# Designing a minibinder for translation initiation factor 2 subunit alpha

The target, from unclassified Theionarchaea: MIKKREYPDVGDFVIGTVQDVFPYGAFVKLDEYDKVGMIHIKEISSAWVKNIRNHVREGQKVVTKVLRVSADRGHIDLSLRRTTAQQRKWKIQQYKREKKAEKLLEYYAGEYNLSEKELSQNIINPLEEKFDSVLEGMEEIMRDQNLLTIVPEKYRESFYELLAANVEIPSVEITGYLDVTCPQRNGVDIIKKALMDVEKDDITIQLVGTPRYMVKVEAEDYKTAEEVLREVHEHVASVIENHDGEVKFTRK

The starting 67-residue binder: GGNGGNITAEEAMQKLRAAKTGEDYDAVFKMVQRMSPENRAELYARLPELTSERKRLHLNAAIFYAE

Structure prediction before any mutation:
């Protein structure tokens, strides 16, 4: 029913089941894709791994980060060590929301007497043609009601009411630190300008103790949040270093 | 000469076909890392000869991590 992309993107978090465990790594059957990926032994843990079986076992459900995809070779390189407990919880919650969205569509079809074929043709397929998933489409319609035109006119009002009552737009928050120094006479003003350039509703900057500033980024997913945080770091570093200052970035 | 032990695609295939344990597959993985690029390319071209999904996964991974 709900369409999956053939391969995940680099940086995605994916749910899978450990299929096979060997001294050099583990194969993982991906629940969301009809593919097998691999966690190399170096990506099992940040600590030295003496025995891989102390970390992963056949049949275990895991959440891993996609490091590389080679579609021509059919290889997906996964990392367990680069997946935090918070990211794992977020991904599991996202997966549950996706399943809830499927049930919501079944409910909608029952209430408005759509057959499975009618539901697919009028709602599911149009959303999947424009978005990577039906859930993403539902969320994007809630962000921008103009996208409701993807759905045939006779269903727009009822479908929007369904979404408004049942769909919450998720967000994630990540934190980084910038240690910023600028030895210029007006260094404080230069630092304030650089930070103000990047501060907005979804980016909060707070002084936690000279020279350290805490940067919080709120975004729709961890991939987007990390891209924004990187852009914040790069902009502040550019401004500060052009004035002979220094910026040190640390991830929480 | 040096390390001219010339691990051939046929040697690697025979070892892989005989593999049963995780230690066997680890040995194959390490063998592939030591192969020349030319012999690894020949080995990769033979991937379709393997009927076992498990053996295909191990060979593909070994080639991928060699470069």
């Amino acid at each position: 029913m709900i369409k999956k992309r053939e391969y995940p993107d680099v940086g995605d978090f994916v749910i899978g089941t450990v299929q096979d465990v060997f001294p050099y790594g583990a194969f993982v059957k991906l629940d969301e894709y009809d593919k097998v990926g691999m966690i190399h032994i170096k990506e099992i843990s940040s600590a030295w791994v003496k025995n891989i079986r102390n970390h992963v076992r056949e049949g275990q459900k895991v959440v891993t980060k996609v490091l590389r995809v080679s579609a021509d070779r059919g290889h997906i390189d996964l990392s367990l060590r680069r997946t935090t407990a918070q990211q794992r919880k977020w991904k599991i919650q996202q997966y549950k929301r996706e399943k809830k969205a499927e049930k919501l569509l079944e409910y909608y079809a029952g209430e408005y007497n759509l057959s499975e074929k009618e539901l697919s043709q009028n709602i599911i397929n149009p959303l999947e043609e424009k978005f990577d998933s039906v859930l993403e489409g539902m969320e994007e319609i809630m962000r921008d009601q103009n996208l409701l035109t993807i759905v045939p006119e006779k269903y727009r009002e009822s479908f929007y009411e369904l979404l408004a009552a049942n769909v919450e737009i998720p967000s994630v928050e990540i934190t980084g630190y910038l240690d910023v120094t600028c030895p210029q006479r007006n260094g404080v003003d230069i630092i304030k300008k650089a930070l103000m350039d990047v501060e907005k509703d979804d980016i909060t900057i707070q002084l936690v103790g000279t020279p350290r500033y805490m940067v919080k980024v709120e975004a729709e997913d961890y991939k987007t949040a990390e891209e924004v945080l990187r852009e914040v770091h790069e902009h502040v570093a550019s401004v500060i270093e052009n004035h002979d200052g220094e910026v040190k970035f640390t991830r929480k | 000469g040096g390390n001219g032990g010339n691990i051939t695609a046929e040697e690697a295939m025979q070892k892989l076909r005989a593999a049963k344990t995780g230690e066997d597959y680890d040995a194959v993985f390490k063998m592939v890392q030591r192969m020349s690029p030319e012999n690894r390319a020949e080995l990769y071209a033979r991937l379709p000869e393997l009927t076992s999904e498990r053996k295909r996964l191990h060979l593909n991974a070994a080639i991928f991590y060699a470069e």

The site lies mostly on the target's strands and loops. Binder helix 2 meets target F22, P23 and Y24, while helix 4 reaches from target D20 across F27, V36 and M38 to H75 and D77.

All structures and binding effects here are computed, not measured, and may be mistaken. Each mutant is built on and compared with the parent sequence, the best design so far.

## The aromatic contacts of helices 2 and 4

Is G22P/F64Y favourable or unfavourable for binding? Favourable, by prediction, and it becomes the parent sequence. Binder F64 only packs against target R68, H75 and D77, whereas tyrosine's hydroxyl hydrogen-bonds to R68 and D77, plausibly suiting this charged patch. The proline, like the glycine before it, only grazes the target, but could contribute by stiffening helix 2.

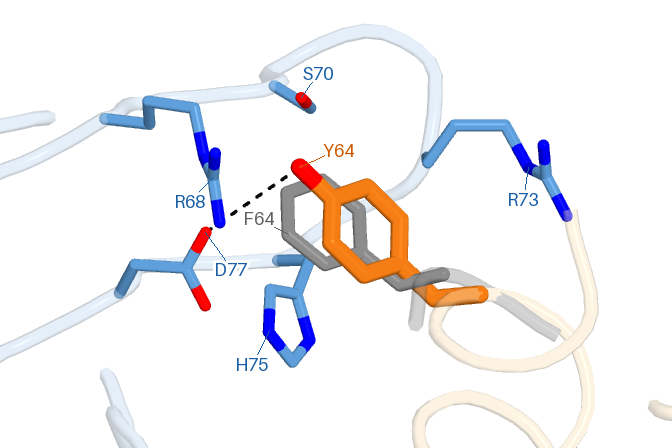
F64Y near target R68, H75 and D77, with the old side chain gray, the new one orange and target residues blue. Each close-up shows one of several predicted models, with close polar atoms joined by dashes; some don't hold up in repeat predictions, and the text doesn't count them.

Is Y25L/F29Y likely to hurt the interaction? Yes, it likely does, so the parent sequence stays. Binder position 25 still rests on target F22, and position 29 on target Y24. These unchanged partners leave the decline unexplained.

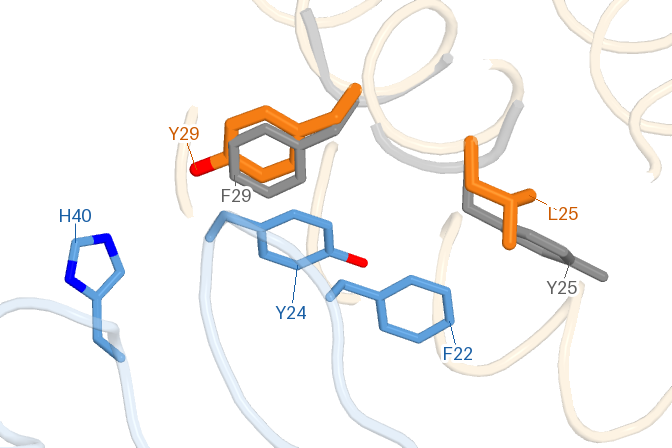
Y25L and F29Y beside target F22, Y24 and H40.

Is the F29W/N60S/A61Y mutant a stronger binder? Yes, it is predicted to be stronger, and all three replacements carry forward. Tryptophan keeps target Y24 and also reaches M38. Where alanine touches only target F27, tyrosine adds M38, H75 and a hydrogen bond to the I76 backbone. Serine bonds to target H75 in place of asparagine's bond to the R73 backbone, while binder Y65 loses H75. The larger rings probably cover more nonpolar surface, though credit cannot be divided.

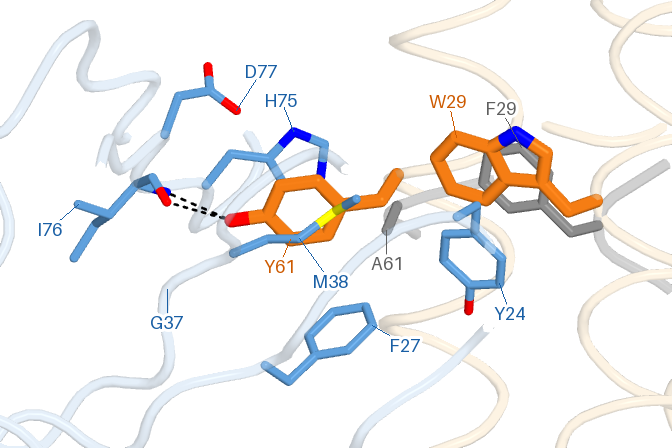
F29W and A61Y among target Y24, F27, M38, H75 and I76.

## Around binder positions 22, 57 and 60

Is P22E/L57T/S60D favourable or unfavourable? The prediction is strongly unfavourable, and the mutant is dropped. Glutamate retains proline's contact with target F22 and gains a salt bridge to R53. Aspartate keeps the bond to target H75 and pairs with R73. Threonine still meets target F27 and V36, but is smaller and more polar than leucine. Exposed salt bridges may repay too little for a poorer nonpolar fit.

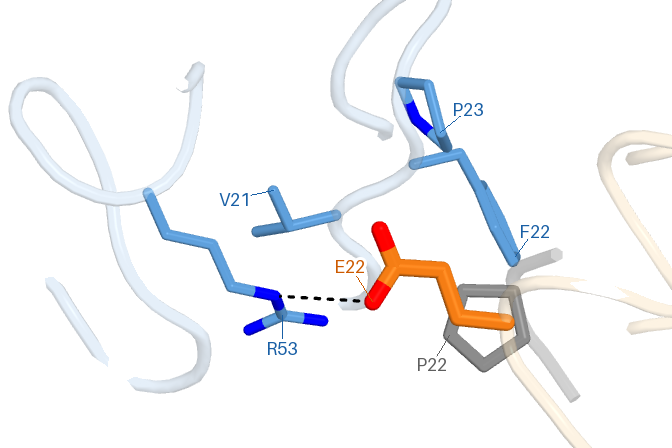
P22E near target F22, P23 and R53.

Would D26N/S60L be expected to harm binding? Yes, it probably does, and neither replacement is kept. Asparagine sits against target P23 as aspartate does. Leucine cannot make serine's hydrogen bond to target H75 and only brushes R73 and G74. That loss may matter, even though binder Y61 gains contact with target G37.

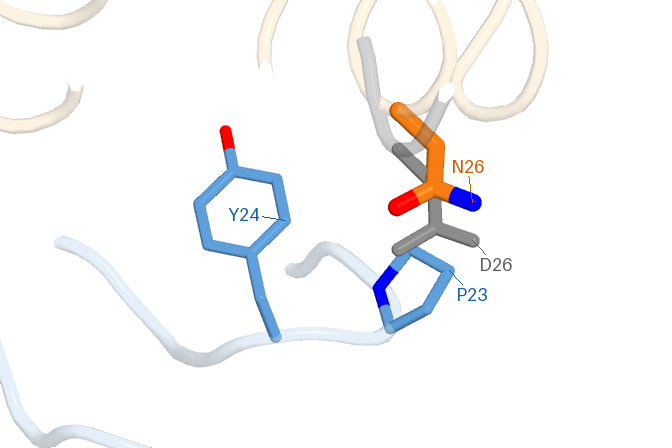
D26N beside target P23 and Y24.

Does the P22N/L57Y mutant bind more strongly? No, it is modelled as a weaker binder and is set aside. Asparagine preserves the contact with target F22. Tyrosine keeps leucine's partners, target F27 and V36, and adds a hydrogen bond to D20. Elsewhere, binder E53 pairs with target K29. These gains do not account for the result.

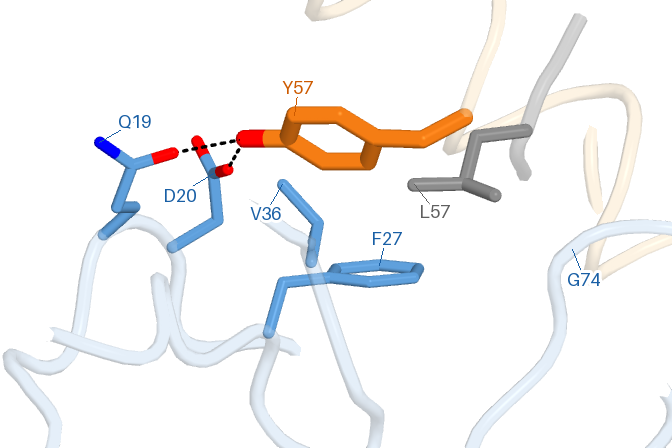
L57Y near target D20, F27 and V36.

Does Y25R/L57F/S60M favour or disfavour binding? It is computed to be highly unfavourable, so the parent sequence stands. The mutant cannot be placed reliably on the target, leaving its contacts unknown. It removes the ring against target F22, enlarges the side chain over F27 and V36, and gives up the hydroxyl that bonds to H75. Any of these could contribute.

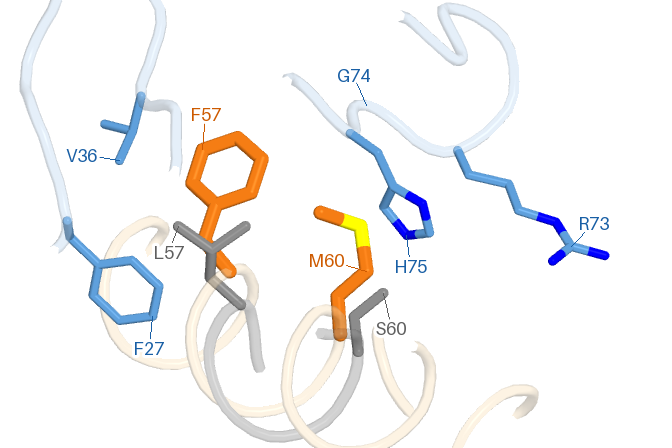
L57F and S60M with target F27, V36, R73 and H75.

## Helix 4 across the target's strands

Is Y25H/R54Y/Y61W likely to damage the interaction? Yes, severe damage is predicted, and the mutant is discarded. Histidine still lies against target F22, but at binder position 54 the salt bridge to target D20 becomes a neutral hydrogen bond. Tryptophan touches more target residues than binder Y61, adding I76 and D77, yet loses the bond to the I76 backbone. Wider contact apparently does not make up for these specific polar pairings.

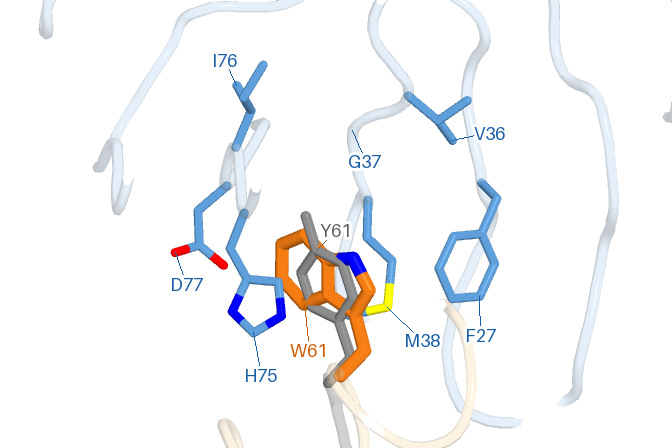
Y61W among target F27, M38, H75, I76 and D77.

Is the S60T/Y61D mutant a tighter binder? No, it is expected to be far weaker and is not kept. No dependable arrangement of the complex emerges. Threonine retains a hydroxyl that could reach target H75, but aspartate removes the ring covering target F27 and M38. A negative charge there, close to target D77, is a plausible liability.

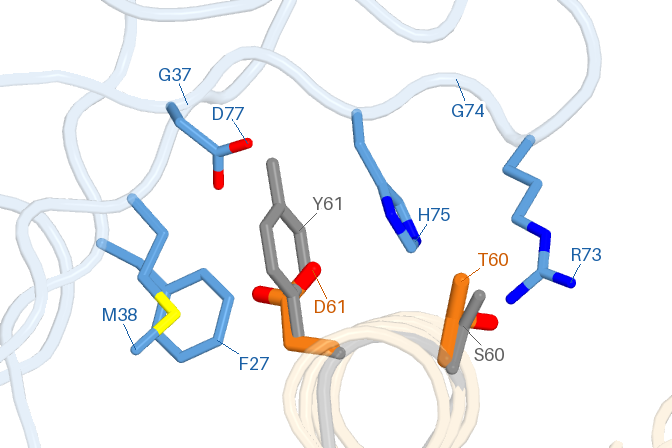
S60T and Y61D, laid onto the parent's pose, near target F27, M38, H75 and D77.

Is A12V/R54K/E67Q favourable or unfavourable for binding? The modelled effect is favourable, making this the new parent sequence. Lysine preserves arginine's salt bridge to target D20. Position 12, in binder helix 1, has no lasting target contact before or after, and glutamine newly skims target R73. Binder S60 now also packs against target H75, while binder Y64 loses its bond to D77 and Y65 its contact with M38. These small shifts offer no clear explanation.

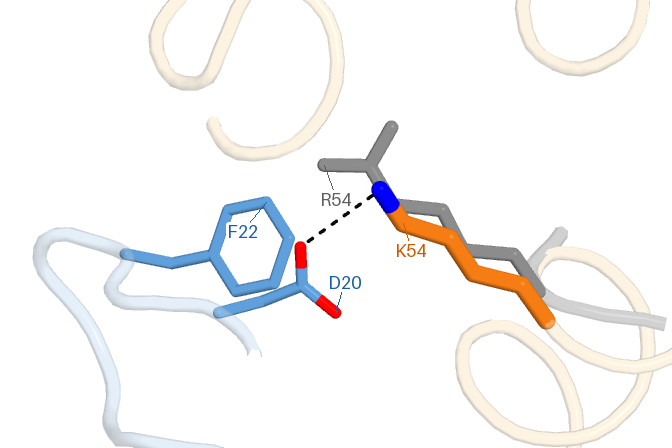
R54K beside target D20 and F22.

Would H58F/Y61S/Y64S be expected to hurt binding? Yes, it likely hurts a great deal, so the parent sequence remains. The complex is too uncertain to read new contacts from. Phenylalanine cannot reproduce binder H58's hydrogen bond to target Y24, and the serines are probably too short to replace the rings that reach target F27, M38, R68 and H75.

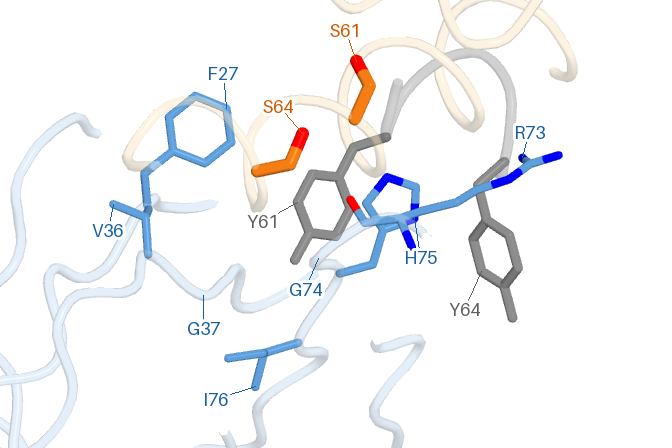
Y61S and Y64S near target F27, V36, H75 and I76.

## Around the target's M38, H75 and D77

Is the W29F/S60N mutant a stronger binder? No, it is predicted to be much weaker, and these returns to the starting residues are rejected. Phenylalanine keeps target Y24 but loses tryptophan's reach to M38. Asparagine retains serine's contacts with target H75 and adds a bond to the R73 backbone, while binder Y61 and Y64 also gain hydrogen bonds. The lost packing may outweigh them all. Since Y61 is still present, the benefit of that tyrosine may depend on its companions.

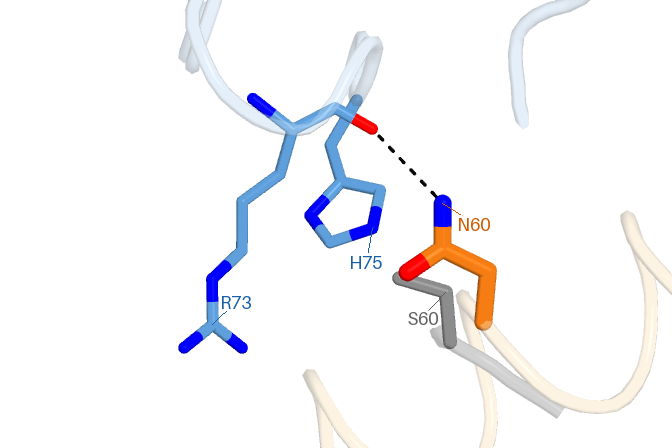
S60N beside target R73 and H75.

Is Y44F/Y61A/Y65M favourable or unfavourable? Very unfavourable, as computed, and it goes no further. Its position on the target is unresolved. Binder Y44, in helix 3, only grazes target R73 in the parent, so the other replacements seem likelier causes. Alanine removes the ring over target F27 and M38, and methionine lacks the hydroxyl with which binder Y65 bonds to target D77.

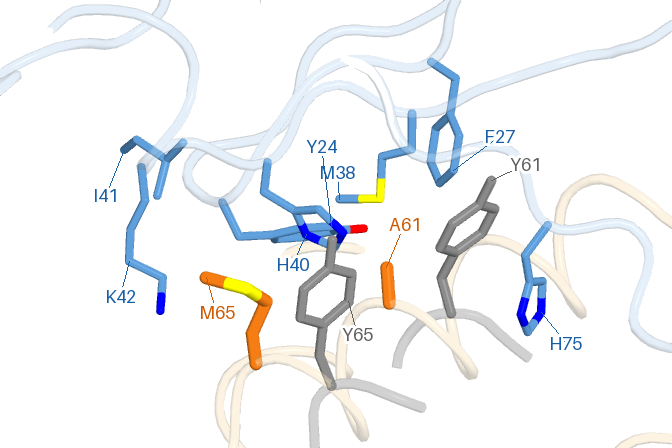
Y61A and Y65M with target F27, M38, H40 and H75.

Is Y25F/Y61R likely to hurt the interaction? Yes, a large loss is expected, and the parent sequence is retained. Phenylalanine stays on target F22. Arginine keeps binder Y61's partners, including the target I76 backbone, and adds a salt bridge to target D77, while binder Y65 loses its own bond to D77. Arginine may compete for that carboxylate, and its flexible, charged chain may suit the nonpolar surface less well than a ring.

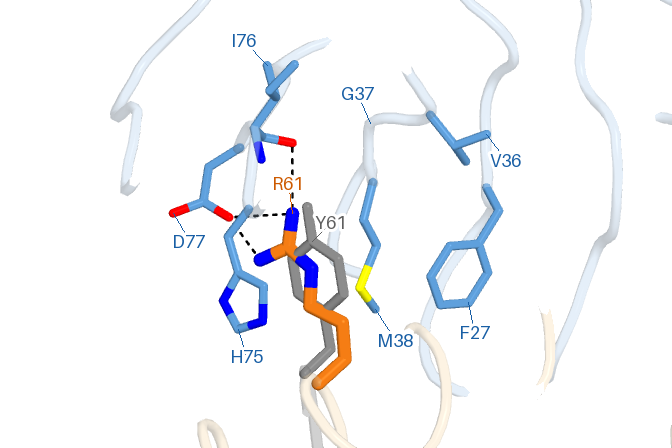
Y61R among target F27, M38, H75, I76 and D77.

Does the K54R/S60I/Y64K mutant bind more tightly? No, it is modelled as far weaker and is left behind. Arginine maintains the salt bridge to target D20. Isoleucine touches target H75 without serine's hydrogen bond. Lysine pairs with target D77 but puts a positive charge beside R68, where tyrosine makes a hydrogen bond. Repulsion and the lost bonds could both contribute.

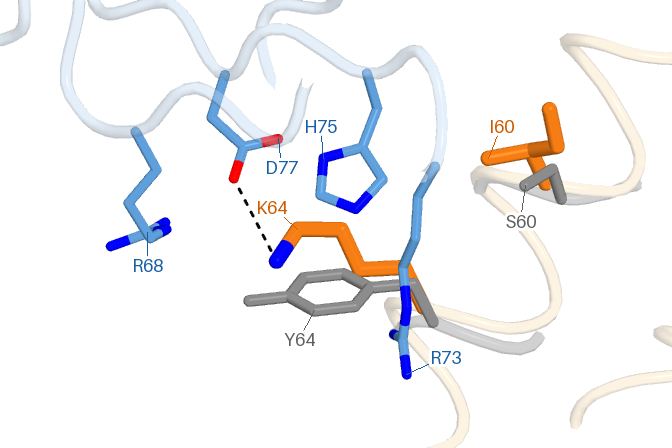
S60I and Y64K near target R68, H75 and D77.

## What this target wants from a binder

The best design combines G22P/A12V/F29W/R54K/N60S/A61Y/F64Y/E67Q. It is predicted to bind far better than the starting binder, with a confidently modelled interface.

Its sequence: GGNGGNITAEEVMQKLRAAKTPEDYDAVWKMVQRMSPENRAELYARLPELTSEKKRLHLSYAIYYAQ

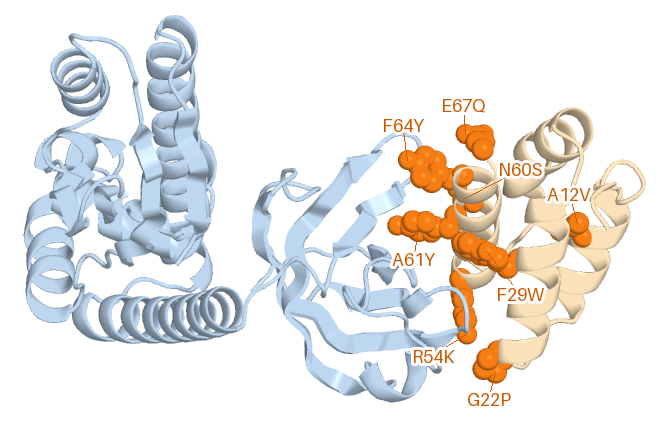
The final complex, with the target pale blue, the binder pale orange and side chains that differ from the start as orange spheres.

Every mutant contains several replacements, so preferences at single positions are inferences. The predictions favour a nonpolar centre, with binder Y25 on target F22, W29 on target Y24 and M38, and L57 on target F27 and V36. Binder Y61 offers both a ring for target F27, M38 and H75 and a hydrogen bond to the I76 backbone. Every mutant that replaces it fares far worse, whether the newcomer is small, charged or larger.

Around that centre, the predictions favour matched polar groups: a positive charge at binder position 54 for target D20, histidine at 58 for target Y24, a small serine at 60 for target H75, and tyrosines at 64 and 65 for target R68 and D77. They argue against shrinking the central rings, putting a nonpolar side chain at binder position 60, placing positive charge beside target R68, or trading nonpolar packing for extra salt bridges.